A phenylalanine on one of the target's helices was the landmark of this site, with all three CDRs of the starting nanobody resting against it. The target was a DM2 domain-containing protein from Pseudomonadota. Every structure and change in binding here was computed, not measured.

Target: MSRSREERGEEETRKAEAKVKKTGKPAGGARGGITAPVQPSEDLASIVGSDRLPRSEVVKKVWDYIKKNDLQNPKDRREILADDNLRKVFGTKKVTMFEMNKHLSRHLAA

Starting nanobody: EVQLVESGGRLVRTGGSLRLSCAASGSTSSISIVGWFRQAPGKEREVVALINLFIDETWHADFVKGRFTISRDNAKNTVYLQMNSLKPEDTAVYYCAATLILSPSVYWGQGTQVTVSS

In silico complex, binder last:
């Protein structure tokens, strides 16, 4: 009984890791650390600028933009309510802060 | 790679207090959001509290607001859950979880048991 619940938790972790492995090749980004520079797409550049910058700075600038423009849902601050600029990056009007990573990743090039 | 280890779970009486710790090791500079989750027997795992390490913003589920507080100590790479005014319904295994910068992966700890007796 306890093993099947732990196996289910491990299975979900394994599926997440396998999904990363299927989509991921660039696990190398983790080796370069968060300071390795990346190139924003044109759409993301409207938020973070067009210069190459570290991944950590991309995430910081996106959060600065979200806070400055008050884009968190006041009823649930885990949700980002995209304005016109962020909608070009997210492809949708609303994402959670967890889903945001997926959308940002596809707008960055090493 | 990040590893998370929870500690601090134990038996406490109703109305008591307890602090849980989530110690992170490995590539900890890549961690962006840390959360506490809990799972009682026969129930779905549920989010208790979150901390966004980039903007130092916390979020707490309504059922724990005013009683639980998530916080962090960057020097120790540790996130805490301070639990006050504990109730029997807080009995659960508590897990910490972390997301990494620009990664879809979620890393989970092994869990720590909290039991609140009447």
């Amino acid at each position: 009984m306890s093993r099947s619940r732990e196996e289910r938790g491990e299975e979900e972790t394994r599926k997440a890791e396998a999904k990363v492995k299927k989509t991921g090749k660039p696990a190398g980004g983790a080796r370069g650390g968060i300071t390795a520079p990346v190139q924003p797409s044109e759409d993301l550049a409207s938020i973070v600028g067009s210069d190459r910058l570290p991944r950590s700075e991309v995430v910081k600038k996106v959060w600065d933009y979200i806070k400055k423009n008050d884009l968190q849902n006041p009823k649930d601050r885990r949700e980002i309510l995209a304005d016109d600029n962020l909608r070009k990056v997210f492809g949708t009007k609303k994402v959670t802060m967890f889903e945001m990573n997926k959308h940002l990743s596809r707008h960055l090039a090493a | 790679e990040v590893q998370l280890v929870e500690s601090g779970g134990r038996l406490v009486r109703t109305g008591g207090s307890l602090r849980l710790s989530c110690a992170a090791s490995g590539s900890t500079s890549s961690i962006s959001i840390v959360g506490w989750f809990r799972q009682a027997p026969g129930k779905e795992r549920e989010v208790v509290a979150l901390i966004n390490l980039f903007i130092d913003e916390t979020w707490h589920a309504d059922f724990v607001k005013g009683r639980f507080t998530i916080s962090r100590d960057n020097a120790k790479n540790t996130v805490y859950l301070q639990m006050n005014s504990l109730k029997p319904e807080d009995t659960a295994v508590y897990y910490c979880a972390a997301t990494l910068i620009l990664s879809p992966s979620v890393y989970w700890g092994q869990g720590t048991q909290v039991t609140v007796s009447s």

Numbering runs sequentially along each chain, not by an antibody scheme. Each swap was made in the incumbent, the best nanobody so far.

T99N changed a CDR3 threonine that lay against target F98. Compared with the incumbent, the variant showed a loss of predicted affinity. Asparagine still reached F98, but its polar amide probably suited the ring less than threonine's methyl group.

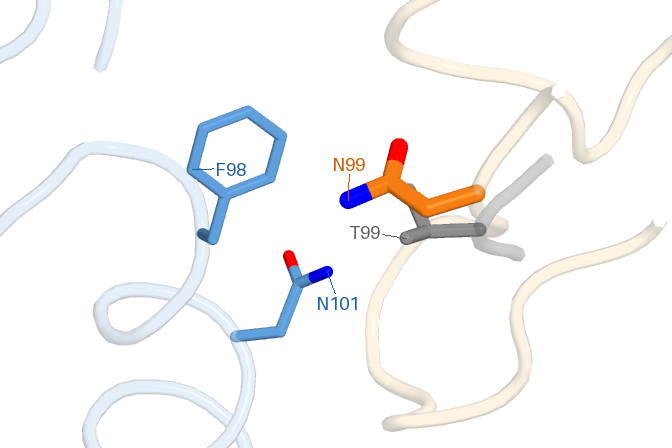
T99N near target F98 and N101, with the old side chain gray, the new one orange and target residues blue. In every panel, a dashed line is a polar contact in that particular model; the discussion ignores those that don't recur across predictions.

W59Q replaced the CDR2 tryptophan resting on target R78. The thing to know is that it greatly weakened the modelled interaction. The nanobody could no longer be placed reliably, suggesting that a broad ring against the arginine helped anchor it.

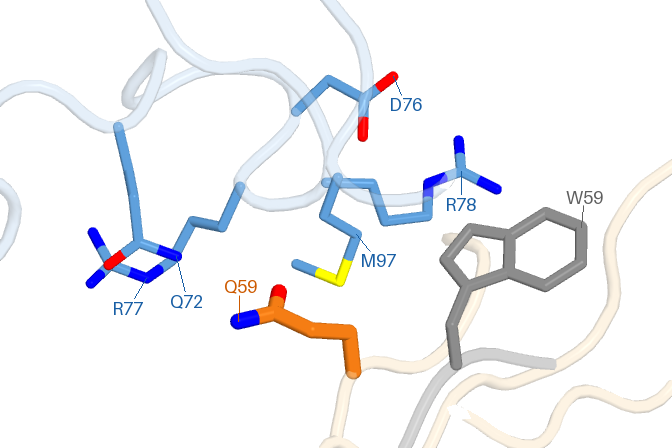
W59Q with target Q72, D76, R77, R78 and M97.

F54V shrank a CDR2 residue that touched target S56, V59 and K60. This variant was the stronger predicted binder and became the incumbent. Valine kept V59 and reached target W63 in a shifted pose, so the ring may have been too bulky for the loop to settle.

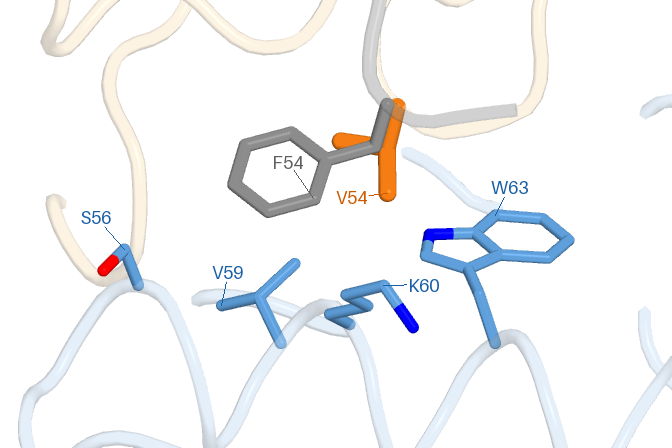
F54V with target S56, V59, K60 and W63.

N52M lengthened a CDR2 residue beside target W63. The variant was predicted to bind worse. Methionine added target M97, but binder V54 lost W63, binder I101 lost target V59, and binder L102 lost its backbone hydrogen bond to target S105. The longer chain apparently displaced the nanobody.

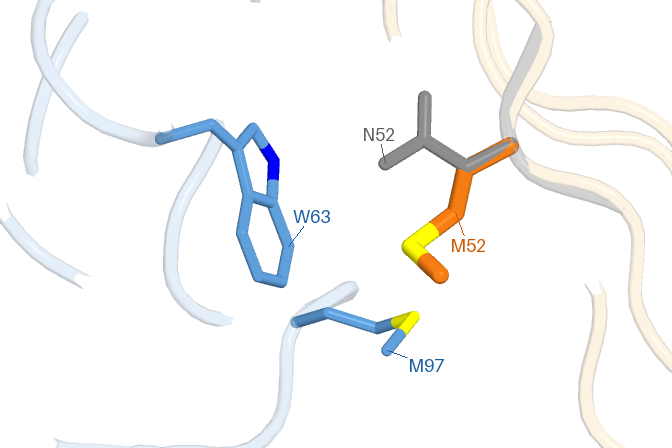
N52M with target W63 and M97, the old binder laid onto the new pose.

I55L moved the branch point of a CDR2 side chain touching target W63 and K67. Relative to the incumbent, the computed interaction was neither stronger nor weaker. Leucine kept only W63, and gains elsewhere, including binder F37 against target F98, seemed to offset losses such as binder E57's salt bridge to target R77. Isoleucine stayed.

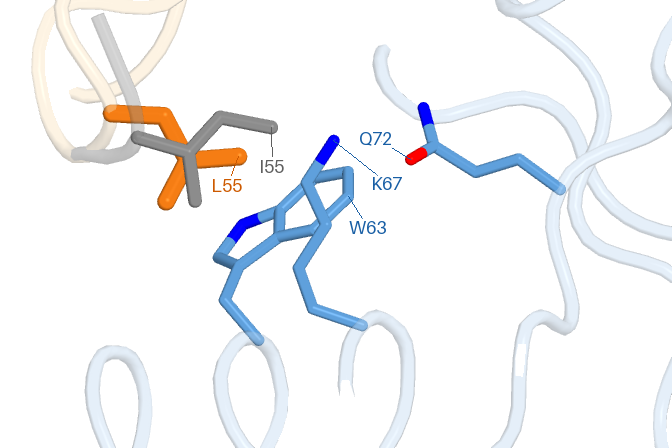
I55L with target W63, K67 and Q72.

L53Y/V54D changed two CDR2 neighbours: L53 had no steady partner, while V54 touched target V59 and W63. There was reason to expect stronger binding, and both swaps were carried forward. Y53 found no steady partner either, and D54 kept V59. As the pose moved, binder S32 gained a hydrogen bond to target N101, and binder F37 and N52 met target F98 and M97 respectively, though a few other contacts went. Aspartate may have suited the nearby positive charge of target K60, but neither swap was tested alone.

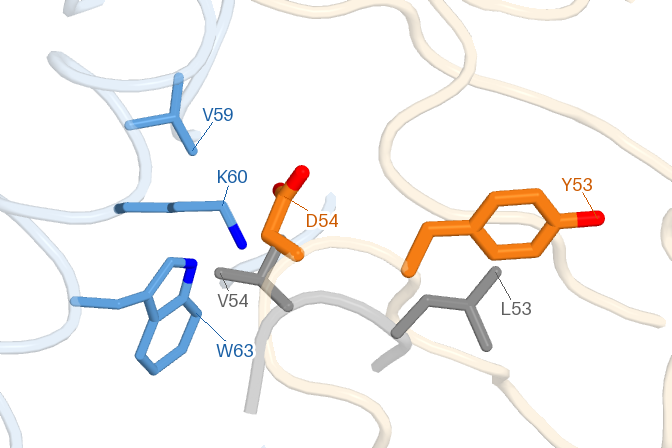
L53Y/V54D with target V59, K60 and W63.

P104A replaced a CDR3 proline lying against target K102. The variant showed no real change in predicted affinity and was set aside. Alanine made the same contact, so the proline ring seemed dispensable.

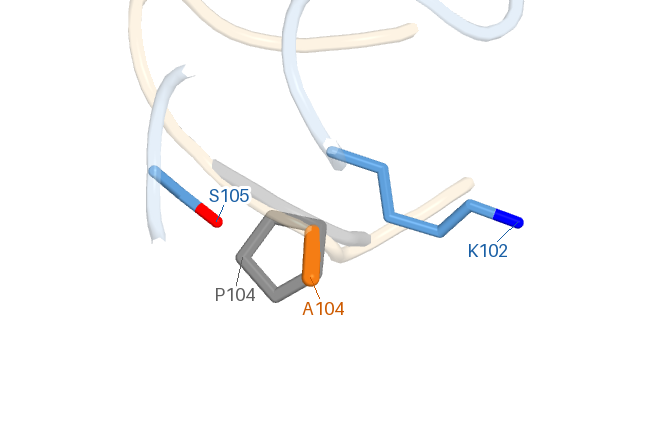
P104A with target K102 and S105.

L100D put a charge on a CDR3 residue whose backbone hydrogen-bonded to target N101. The upshot was a weaker modelled interaction. That bond survived, but binder L102 lost its hold on target R55 and V58. Aspartate probably disturbed how the loop sat.

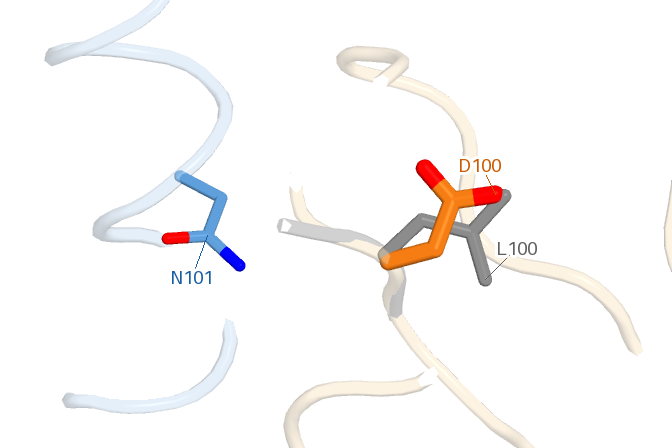
L100D with target N101, the old binder laid onto the new pose.

S32T/I33L altered CDR1, where serine hydrogen-bonded to target N101 and isoleucine touched target M97 and F98. This variant was by far the weaker predicted binder. L33 kept both partners, but T32 only grazed N101, and CDR3 lost backbone hydrogen bonds to target R55 and N101. Crowding at position 32 was a plausible cause, though the pair could not separate the two swaps.

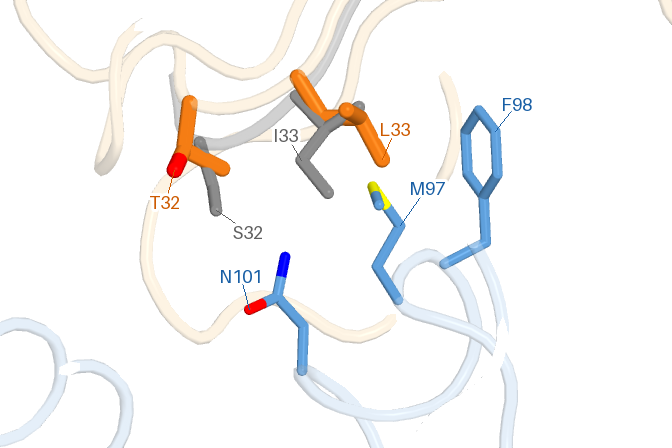
S32T/I33L with target M97, F98 and N101.

I55T/V106I changed a CDR2 residue on target W63 and a CDR3 residue on target F98. The variant was predicted to bind about as well and was not kept. Both contacts persisted, T55 added target K67, and binder N52 and D54 reached W63. Those additions brought no evident benefit.

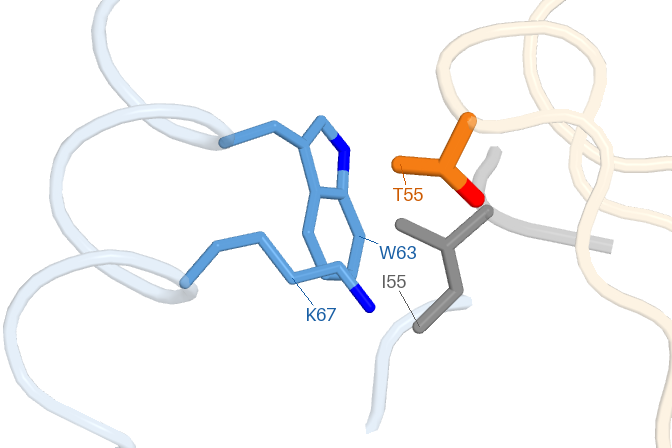
I55T with target W63 and K67.

N52M came up again, with the asparagine now touching target M97. Relative to this incumbent, it made the computed interaction far weaker. Methionine kept M97, but binder I101 came away from target R55 and S56, and binder L102 lost its backbone bond to R55. In both backgrounds, extra length in CDR2 seemed to unseat CDR3.

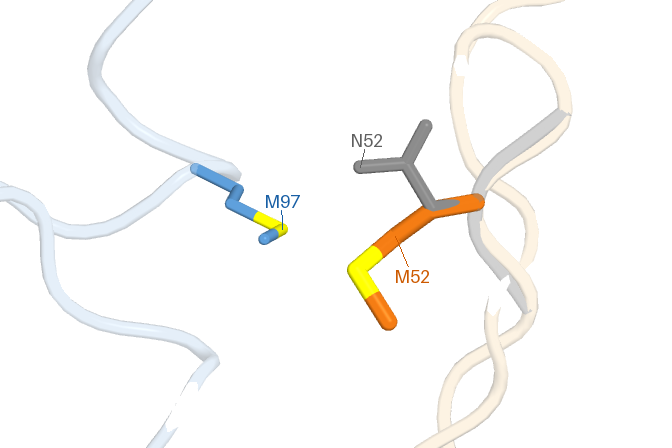
N52M with target M97, the old binder laid onto the new pose.

I33V trimmed one carbon from the CDR1 residue against target M97 and F98. There was reason to expect tighter binding, and this variant became the incumbent. Valine gave up M97 but held F98, which binder L50 also regained. The smaller side chain perhaps let its neighbours close around the ring.

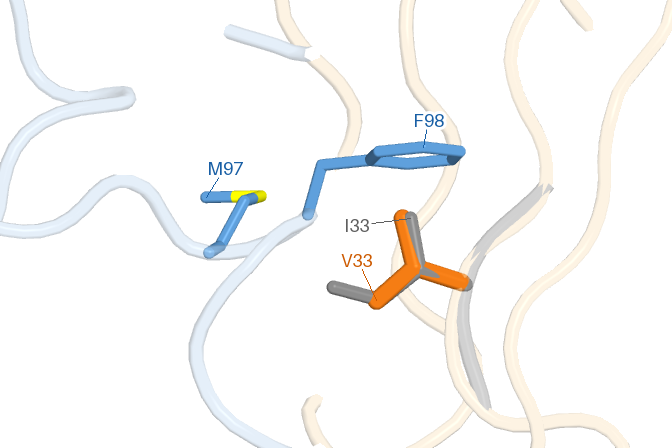
I33V with target M97 and F98, the old binder laid onto the new pose.

S103T added a methyl to a CDR3 serine that only brushed target N101, K102 and S105. Compared with the incumbent, predicted affinity was essentially unchanged, so serine stayed. Threonine also skimmed target K25 and R55, presumably too lightly to matter.

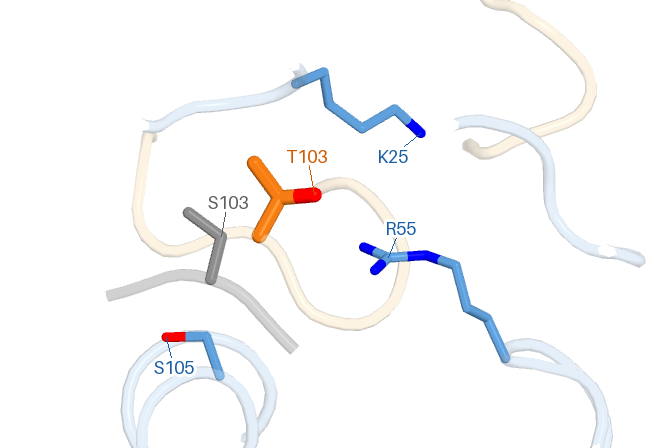
S103T with target K25, R55 and S105.

S30G/S103M changed that same serine along with one in CDR1 that grazed target I34. The pair left the modelled interaction much as it was and was dropped. G30 remained marginal, while M103 settled against I34. Both positions appeared tolerant.

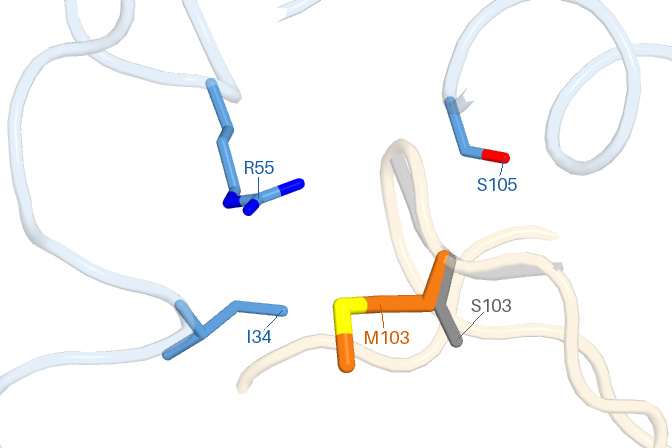
S103M with target I34, R55 and S105, the old binder laid onto the new pose.

P104A was then built from the newer incumbent, whose proline still touched target K102. It was predicted to be neither stronger nor weaker, and proline stayed. Alanine again kept the contact, suggesting that a small nonpolar group sufficed.

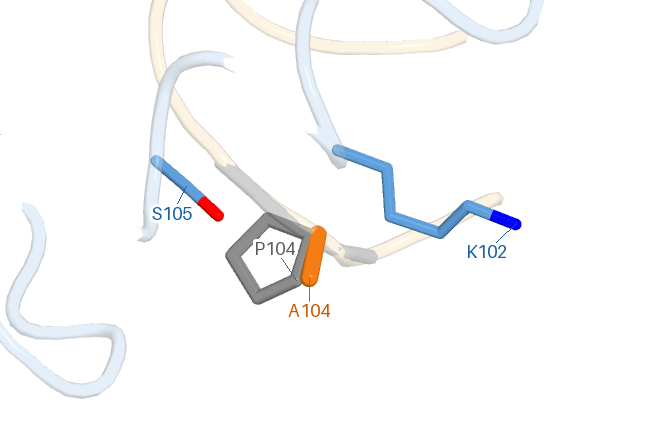
P104A with target K102 and S105, the old binder laid onto the new pose.

V106I, now alone, enlarged the CDR3 valine on target F98. The variant was expected to bind about as well, and valine was retained. Isoleucine also touched F98, so this side of the ring seemed to have room for an extra carbon without rewarding it.

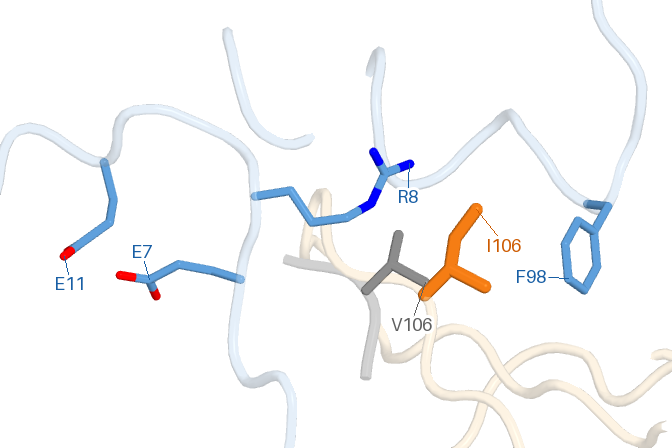
V106I with target E7, R8, E11 and F98.

S32M replaced the CDR1 serine that hydrogen-bonded to target N101. Relative to the incumbent, it made the predicted interaction much weaker. Methionine lay against target V59 and N101 without that bond. Despite polar gains elsewhere, binder L102 lost its backbone bond to target R55, and binder P104 left target K102. Together with the variant carrying S32T, this suggested a tight spot suited to a small hydroxyl side chain.

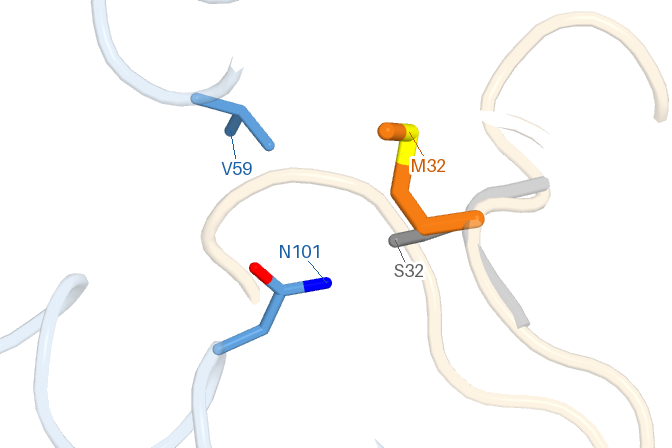
S32M with target V59 and N101.

The best design overall carried I33V/L53Y/F54D. It was predicted to bind far better than the start, with a confidently modelled interface.

Final nanobody: EVQLVESGGRLVRTGGSLRLSCAASGSTSSISVVGWFRQAPGKEREVVALINYDIDETWHADFVKGRFTISRDNAKNTVYLQMNSLKPEDTAVYYCAATLILSPSVYWGQGTQVTVSS

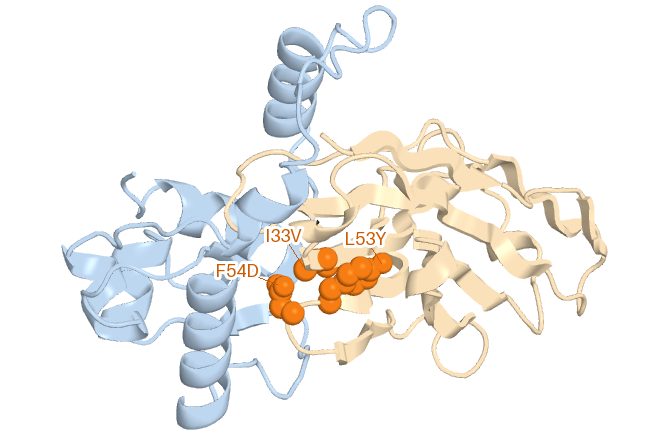
The final complex, with the target pale blue, the nanobody pale orange and the I33V/L53Y/F54D side chains as orange spheres.

For anyone designing against this target, the predictions favored a snug, mostly nonpolar collar around target F98, built from binder V33, F37, L50, A97, T99 and V106. In CDR3, I101 lay against target I34, R55 and S56. Binder L102 sat among target V58, V59, L104 and L108, its backbone bonded to target R55 and N101. Neither CDR3 residue was swapped, but most of the weaker variants disturbed L102.

The predictions also favored tryptophan at binder 59 against target R78, serine at 32 for target N101, a short side chain at 52, and something smaller than phenylalanine at 54, best as aspartate paired with Y53. Binder E57 supplied a salt bridge to target K67, and binder positions 30, 55, 103, 104 and 106 tolerated what was tried. The swaps to avoid, by these predictions, were those that added bulk at 32 or 52, removed the ring at 59, or put an amide at 99 or an acid at 100.